# Shaping a minibinder against a YokE-like PH domain

The target is a YokE-like PH domain-containing protein from Marinilactibacillus.

Target sequence: MKIAITKSALEEAKEKYGNFQAVSGYVEEDKKFFLPLPKYYIVVVDRNNLTLSQLDIKLDEKSVEVISLKNIKSIKVTGRNIRRVSIITKNKTIKLIIKPRVIGIKEYQRKLISKLESLSK

Starting binder: SKEEAEALMERMFREFVRRVRNPTEKQIEDYKNYALFQAAMEFGIEEEGEEEAKRFARRVLEEYLRLQAQQQQQ

The predicted pose of the binder on its target:
Amino acid sequence: MKIAITKSALEEAKEKYGNFQAVSGYVEEDKKFFLPLPKYYIVVVDRNNLTLSQLDIKLDEKSVEVISLKNIKSIKVTGRNIRRVSIITKNKTIKLIIKPRVIGIKEYQRKLISKLESLSK
Amino acid sequence: SKEEAEALMERMFREFVRRVRNPTEKQIEDYKNYALFQAAMEFGIEEEGEEEAKRFARRVLEEYLRLQAQQQQQ
């Protein structure tokens, strides 16, 4: 059983869902109430798409949602340490948390935050 | 460290037990695994220590559930 998100898992997701210049990282659903448990994802962002690979409790892929960047009305990134991300699409608002310090994948989290900030204009 | 990971899980279990009335077996198992995952992500859990960490999580969460059930009957 996997117990943590690994560098290898993030690279595999980039290969599966991203193009050559994709970034990937770990995110959680931004919720006020802790039950039901927050959804958590490996996210892959490339030139055209933001892909959310939802993980189950065993850290295996449960579902995949692909969001074209053209369909995103806005991305807002706030916070100093933990980043809160609000993605507004035509149909819904997606609220995520990105923790910058995760054992073994800190650089991936940093690059993901930077990428989303670059898109937040 | 192991101590920090255990402290995090213990805090999470207290909060779960305080806020969730009559949790199902599935909710208990899912939350236990979620706490293990969070502790591993934040502090790391070595491969050799994974089974010990799982036993700790089960033992501590079950104890908190027992204590809460006793308080609700009073």
């Amino acid at each position: 059983m996997k117990i943590a998100i690994t560098k290898s898992a993030l690279e595999e997701a980039k290969e599966k869902y991203g193009n050559f210049q994709a970034v990937s990282g770990y995110v959680e659903e931004d919720k006020k109430f802790f039950l039901p448990l927050p959804k958590y994802y490996i996210v892959v962002v490339d030139r055209n798409n933001l892909t959310l690979s939802q993980l189950d409790i065993k850290l295996d892929e449960k579902s995949v949602e692909v969001i074209s960047l053209k369909n995103i009305k806005s991305i807002k990134v706030t916070g100093r340490n933990i980043r809160r991300v609000s993605i507004i699409t035509k149909n819904k608002t997606i609220k995520l948390i990105i923790k910058p310090r995760v054992i073994g994948i800190k650089e991936y989290q940093r690059k993901l935050i930077s990428k989303l900030e670059s898109l937040s204009k | 460290s192991k101590e920090e990971a255990e402290a995090l899980m213990e805090r999470m279990f207290r909060e779960f037990v305080r806020r969730v009335r009559n949790p199902t077996e599935k909710q208990i198992e899912d939350y236990k695994n979620y706490a293990l995952f969070q502790a591993a992500m934040e502090f790391g859990i070595e491969e050799e220590g994974e089974e010990e960490a799982k036993r700790f999580a089960r033992r501590v969460l079950e104890e908190y559930l027992r204590l809460q059930a006793q308080q609700q009957q009073q």

All structures and binding effects described here are computed, and none has been measured.

## The target's F34 loop and nearby charges

Q: Binder R19, in helix 1, rests against target F34. What does the mutation R19L do?

A: Predicted binding is essentially unchanged, so the starting design remains the incumbent, the best so far. Leucine touches target F33 as well as F34, suggesting that this contact needs no charge.

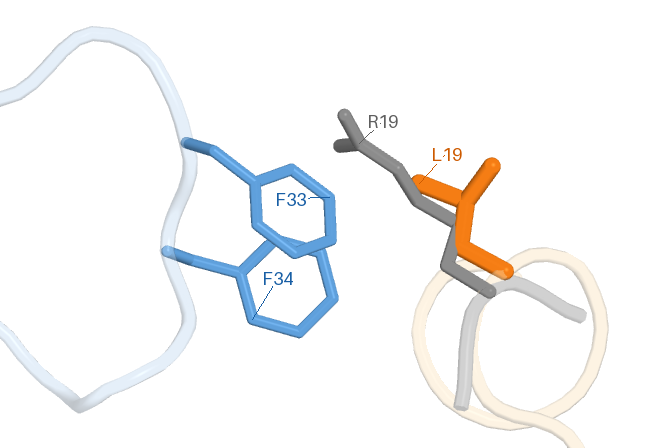
R19L beside target F33 and F34, with the old side chain gray, the new one orange and target residues blue. Only one of the repeated predictions is pictured each time, with dashes for its possible hydrogen bonds; the discussion ignores those that don't recur across predictions.

Q: In binder helix 2, Y31 lies against target F34 and L37, while L36 grazes target I3. How does Y31I/L36M fare?

A: The mutant is predicted to bind about as well as the incumbent, which stays. I31 keeps only target F34, and M36 has no steady partner. Binder E15 gains F34, while binder R19 and V20 lose their contacts with that loop, which apparently tolerates some rearrangement.

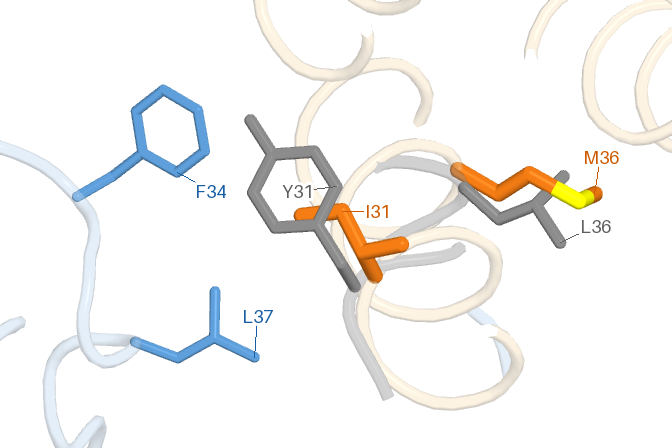
Y31I/L36M with target F34 and L37.

Q: Binder Q38, in helix 2, hydrogen-bonds to target E28 and K99, and binder E42 brushes target I103. What follows from Q38W/E42R?

A: Predicted binding is greatly reduced, and the mutant is dropped. It cannot be placed on the target with confidence. Bulky tryptophan probably cannot replace an amide that both donates and accepts hydrogen bonds, and arginine may repel target K99, but neither mutation is tested alone.

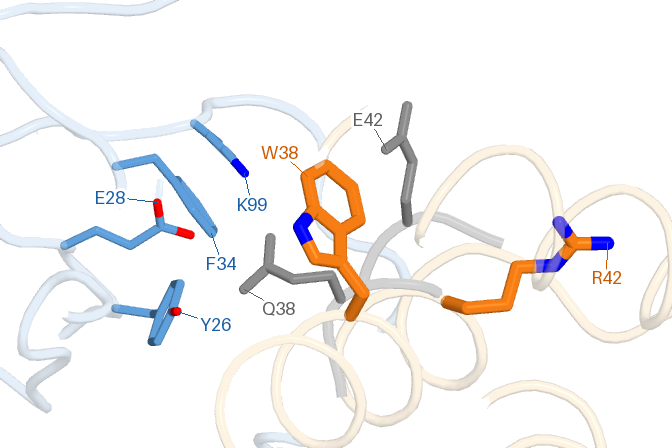
Q38W/E42R with target Y26, E28, F34 and K99.

## Around the target's N-terminus

Q: Binder F37, in helix 2, sits against target I5, Y26, Y40 and L59. What is the effect of F37M?

A: This mutant is predicted to bind better and becomes the incumbent. Methionine keeps only target Y40 and L59, but binder Y34 gains a hydrogen bond to target E28, and binder E15 reaches target F34. A slimmer, flexible side chain may let the rest of the binder settle more comfortably.

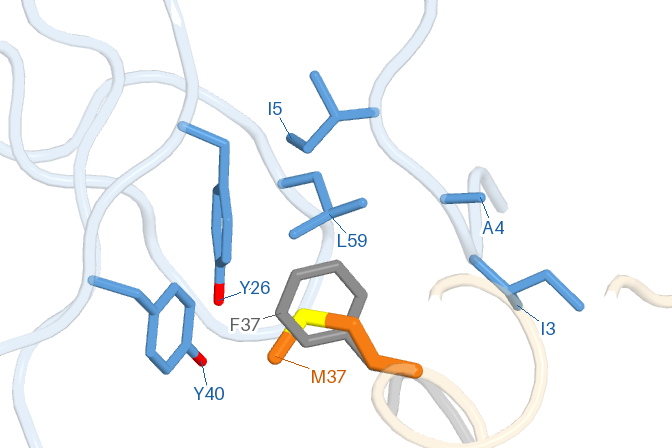
F37M among target I3, I5, Y26, Y40 and L59.

Q: In binder helix 2, N33 touches target I57 and A40 touches target I3. In helix 3, K54 skims target M1 and I3. How does N33Y/A40S/K54E compare?

A: Predicted binding is improved, and all three mutations are carried forward. Y33 spans target M1 and I57, S40 stays against I3, and E54 has no lasting contact. Binder M41 loses target A4 and I5. The tyrosine's broader coverage is a plausible cause, though its share cannot be separated.

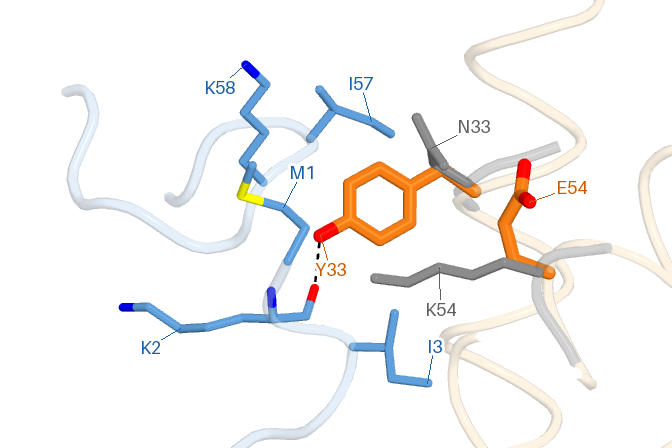
N33Y and K54E with target M1, K2, I3, I57 and K58.

Q: Binder L36 still only grazes target I3. What happens with L36M alone?

A: It is predicted to bind worse, so leucine stays. Methionine makes only glancing contact with target M1 and I3. These contacts do not explain the loss, which was not seen when L36M accompanied Y31I in the starting design.

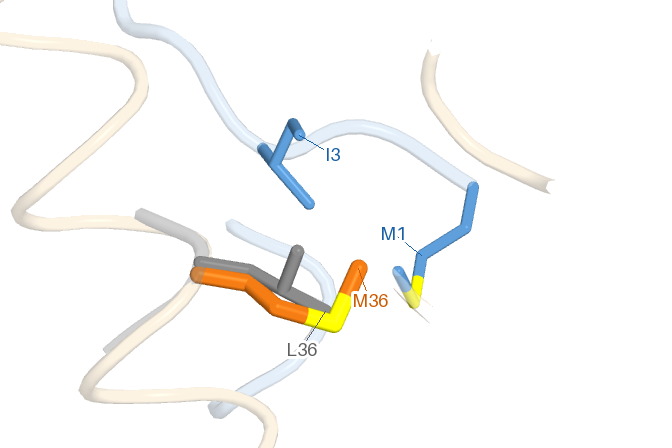
L36M near target M1 and I3.

Q: Binder M37 contacts target Y40 and L59, and binder E50, in helix 3, contacts target I3. What does M37V/E50V do?

A: The pair improves predicted binding and joins the incumbent. V37 meets target I3 and L59, and V50 meets M1 and I3. Binder L36 now leans on target M1, and binder S40 hydrogen-bonds to the backbone of target I3. Compact nonpolar side chains likely suit this hydrophobic patch, though either valine could be responsible.

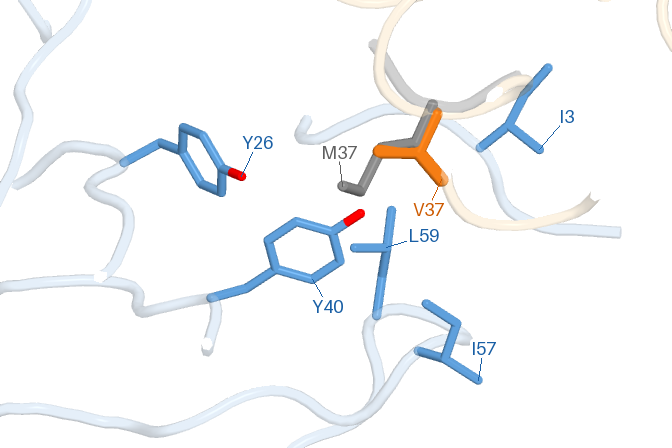
M37V with target I3, Y26, Y40, I57 and L59.

## Along and beyond the helix 2 contact face

Q: Binder Y64, in helix 3, has no steady contact with the target. How does Y64L fare?

A: Predicted binding stays about level, and the mutation is not kept. Leucine also finds no partner, probably because the position lies outside the interface.

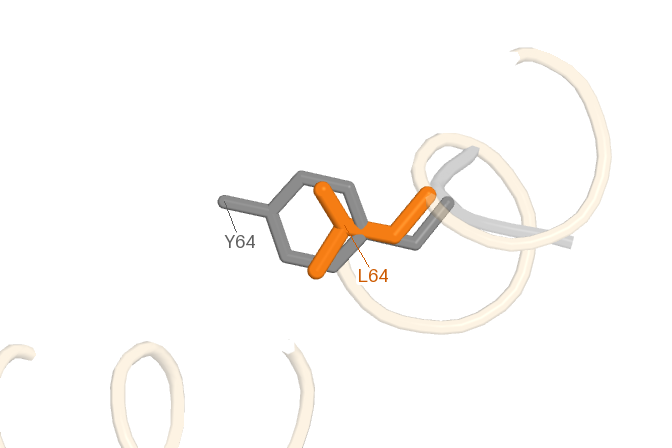
Y64L, with no target residue close enough to draw.

Q: Binder E25, early in helix 2, has no regular partner on the target. What comes of E25P?

A: No real change in binding is predicted, and the incumbent stands. Proline makes no steady contact either. It often disrupts helices, but is commonly tolerated in their first turn, which may apply here.

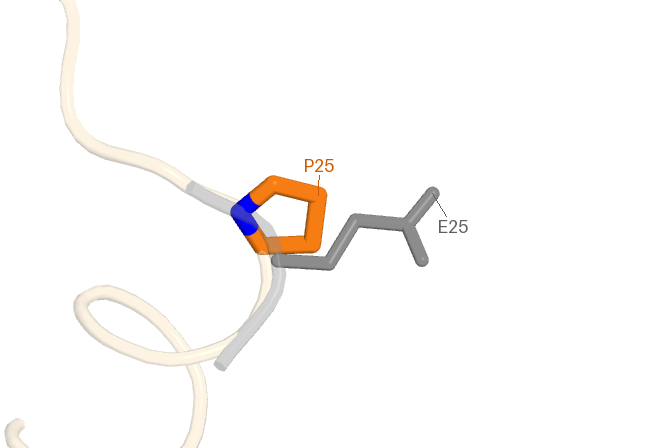
E25P, with no target residue within drawing range.

Q: Binder Y33 now touches target M1, K2, I57 and K58 and hydrogen-bonds to the K2 backbone. Binder S40 touches target I3 and bonds to its backbone. What does Y33R/S40G do?

A: The mutant is predicted to bind far worse and is discarded. R33 retains only target I57, and G40 merely brushes I3 and I103. Contacts shift elsewhere too: binder V37 loses target I3, while binder I45 gains a backbone hydrogen bond to it. Losing the ring and both hydroxyls probably outweighs the gains, and glycine may loosen the helix, but neither mutation is isolated.

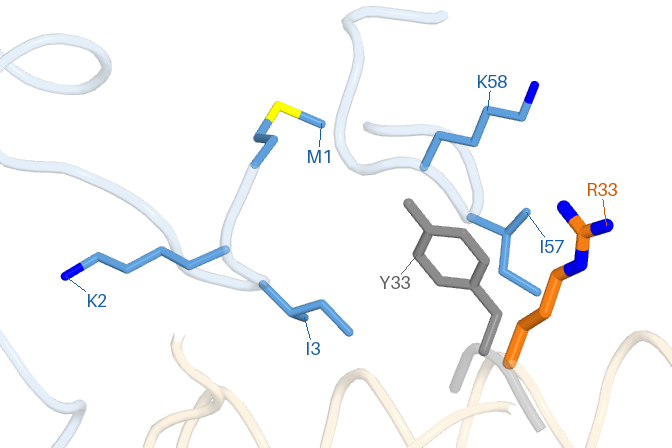
Y33R with target M1, K2, I3, I57 and K58.

Q: Binder S1, at the chain's tip, has no steady target contact, and binder F43, in helix 2, skims target I103. What about S1G/F43K?

A: Predicted binding is much the same, so neither is adopted. G1 remains unengaged and K43 still skims I103, suggesting that both positions are peripheral. Binder E42 gains a salt bridge to target K99, without evident benefit.

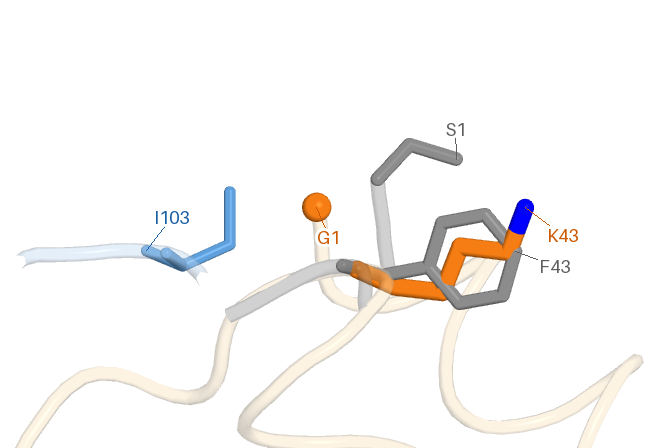
S1G/F43K with target I103.

Q: In the incumbent, E42 lightly touches target I103, while Q70 and Q71, late in helix 3, have no steady partners. How does E42D/Q70A/Q71A compare?

A: It is predicted to bind about equally well, leaving the incumbent in place. D42 forms a salt bridge with target K99, and the alanines stay unengaged. Such a bridge may add little because water competes for both charges.

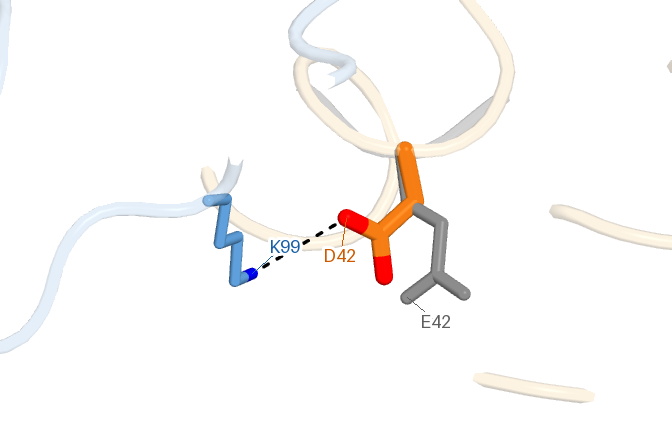
E42D beside target K99.

## Binder helix 1 and the target's F34 loop

Q: Binder F16 and R19, in helix 1, both lie against target F34. What is the effect of F16L/R19Q?

A: Predicted binding is reduced, and the pair is rejected. Both new residues still touch F34, but binder V20 no longer does. Since R19L was tolerated, the missing ring at 16 is the likelier cause, though glutamine could contribute.

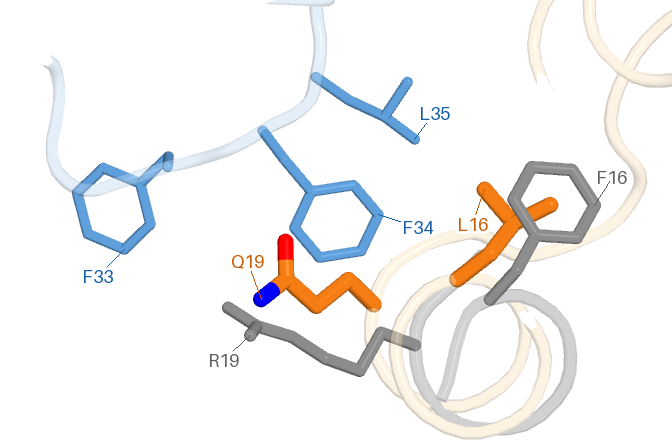
F16L/R19Q with target F33, F34 and L35.

Q: How does the single mutation F16M fare at that same contact with target F34?

A: The mutant is predicted to bind worse, so F16 stays. Methionine still reaches F34, while binder R19 and V20 lose their hold on the loop. Y31I/L36M lost those contacts without penalty, so the better explanation may be a preference for aromatic packing at 16.

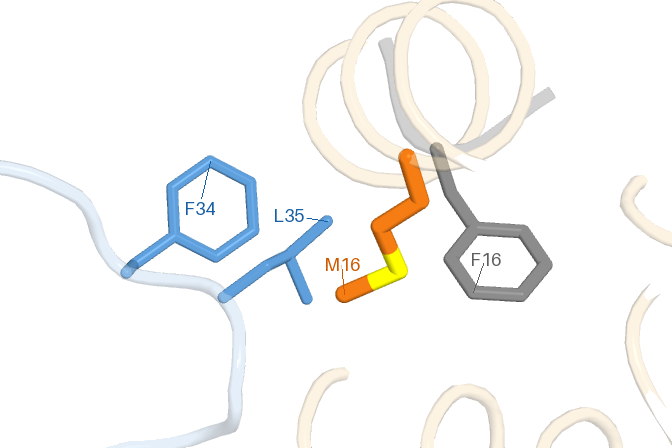
F16M with target F34 and L35.

Q: Binder V20, in the loop after helix 1, nestles against target F34 and L35. What does V20F do?

A: It reduces predicted binding, and valine is retained. Phenylalanine touches the same residues, so the contacts give no explanation. The ring may simply be too bulky here.

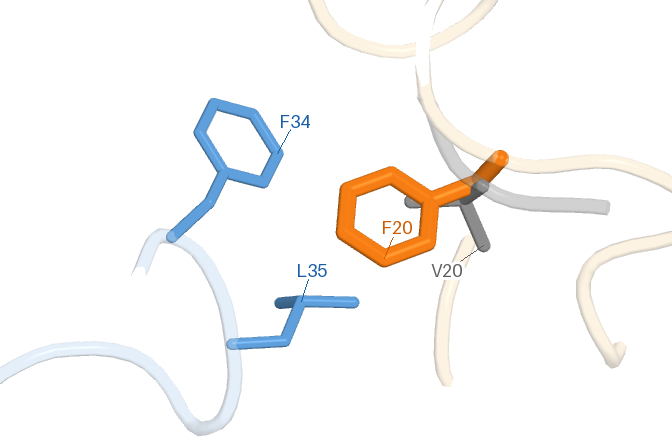
V20F beside target F34 and L35.

Q: Binder E15, in helix 1, leans on target F34. What follows from E15D?

A: Predicted binding hardly moves, and the incumbent is kept. The shorter aspartate only grazes F34, suggesting that this contact contributes little.

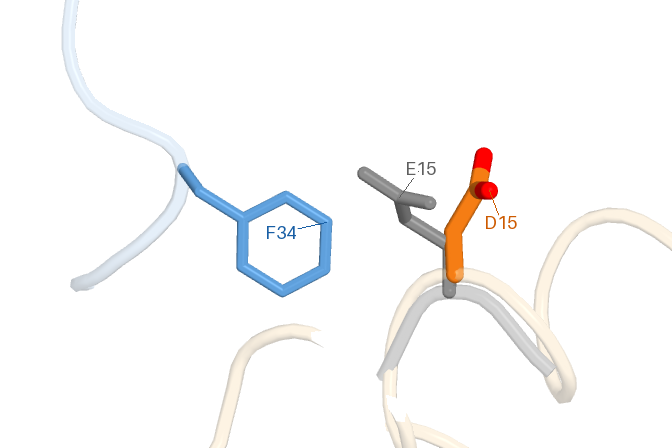
E15D with target F34.

## The whole interface

The best design carries N33Y/F37V/A40S/E50V/K54E. It is predicted to bind far better than the start, and its interface is modelled with confidence.

Final binder: SKEEAEALMERMFREFVRRVRNPTEKQIEDYKYYALVQASMEFGIEEEGVEEAERFARRVLEEYLRLQAQQQQQ

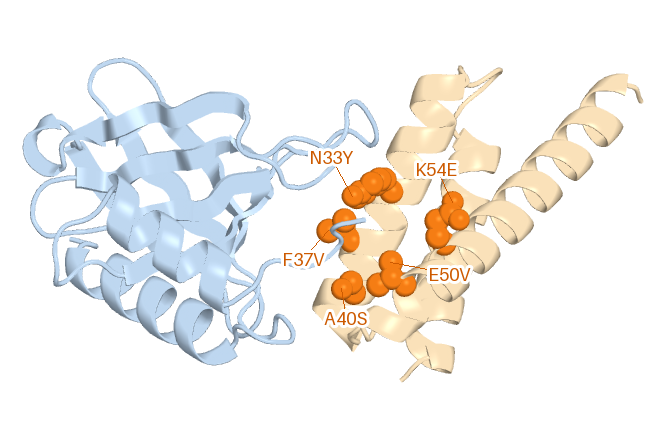
The final complex, with the target pale blue, the binder pale orange and side chains that differ from the start as orange spheres.

Around the target's N-terminus, the predictions favor nonpolar packing combined with hydrogen bonds to the backbone. Binder Y33 and S40 bond to the backbones of target K2 and I3, while binder L36, V37 and V50 together cover target M1, I3 and L59. Position 37 appears to prefer a hydrophobic side chain smaller than phenylalanine. The support for Y33, S40 and both valines comes only from combined mutations.

Further along helix 2, the predictions favor keeping binder Q38, whose amide links target E28 and K99. Binder M41 also makes a backbone hydrogen bond with target I103, though it was never varied. Against the target's F34 loop, they favor an aromatic residue at binder position 16 and a compact one at 20.

The changes to avoid, by these predictions, are above all Q38W/E42R and Y33R/S40G, followed by F16M, F16L/R19Q, V20F and L36M. Adding a salt bridge to target K99 or altering the outlying positions tried brings no predicted gain.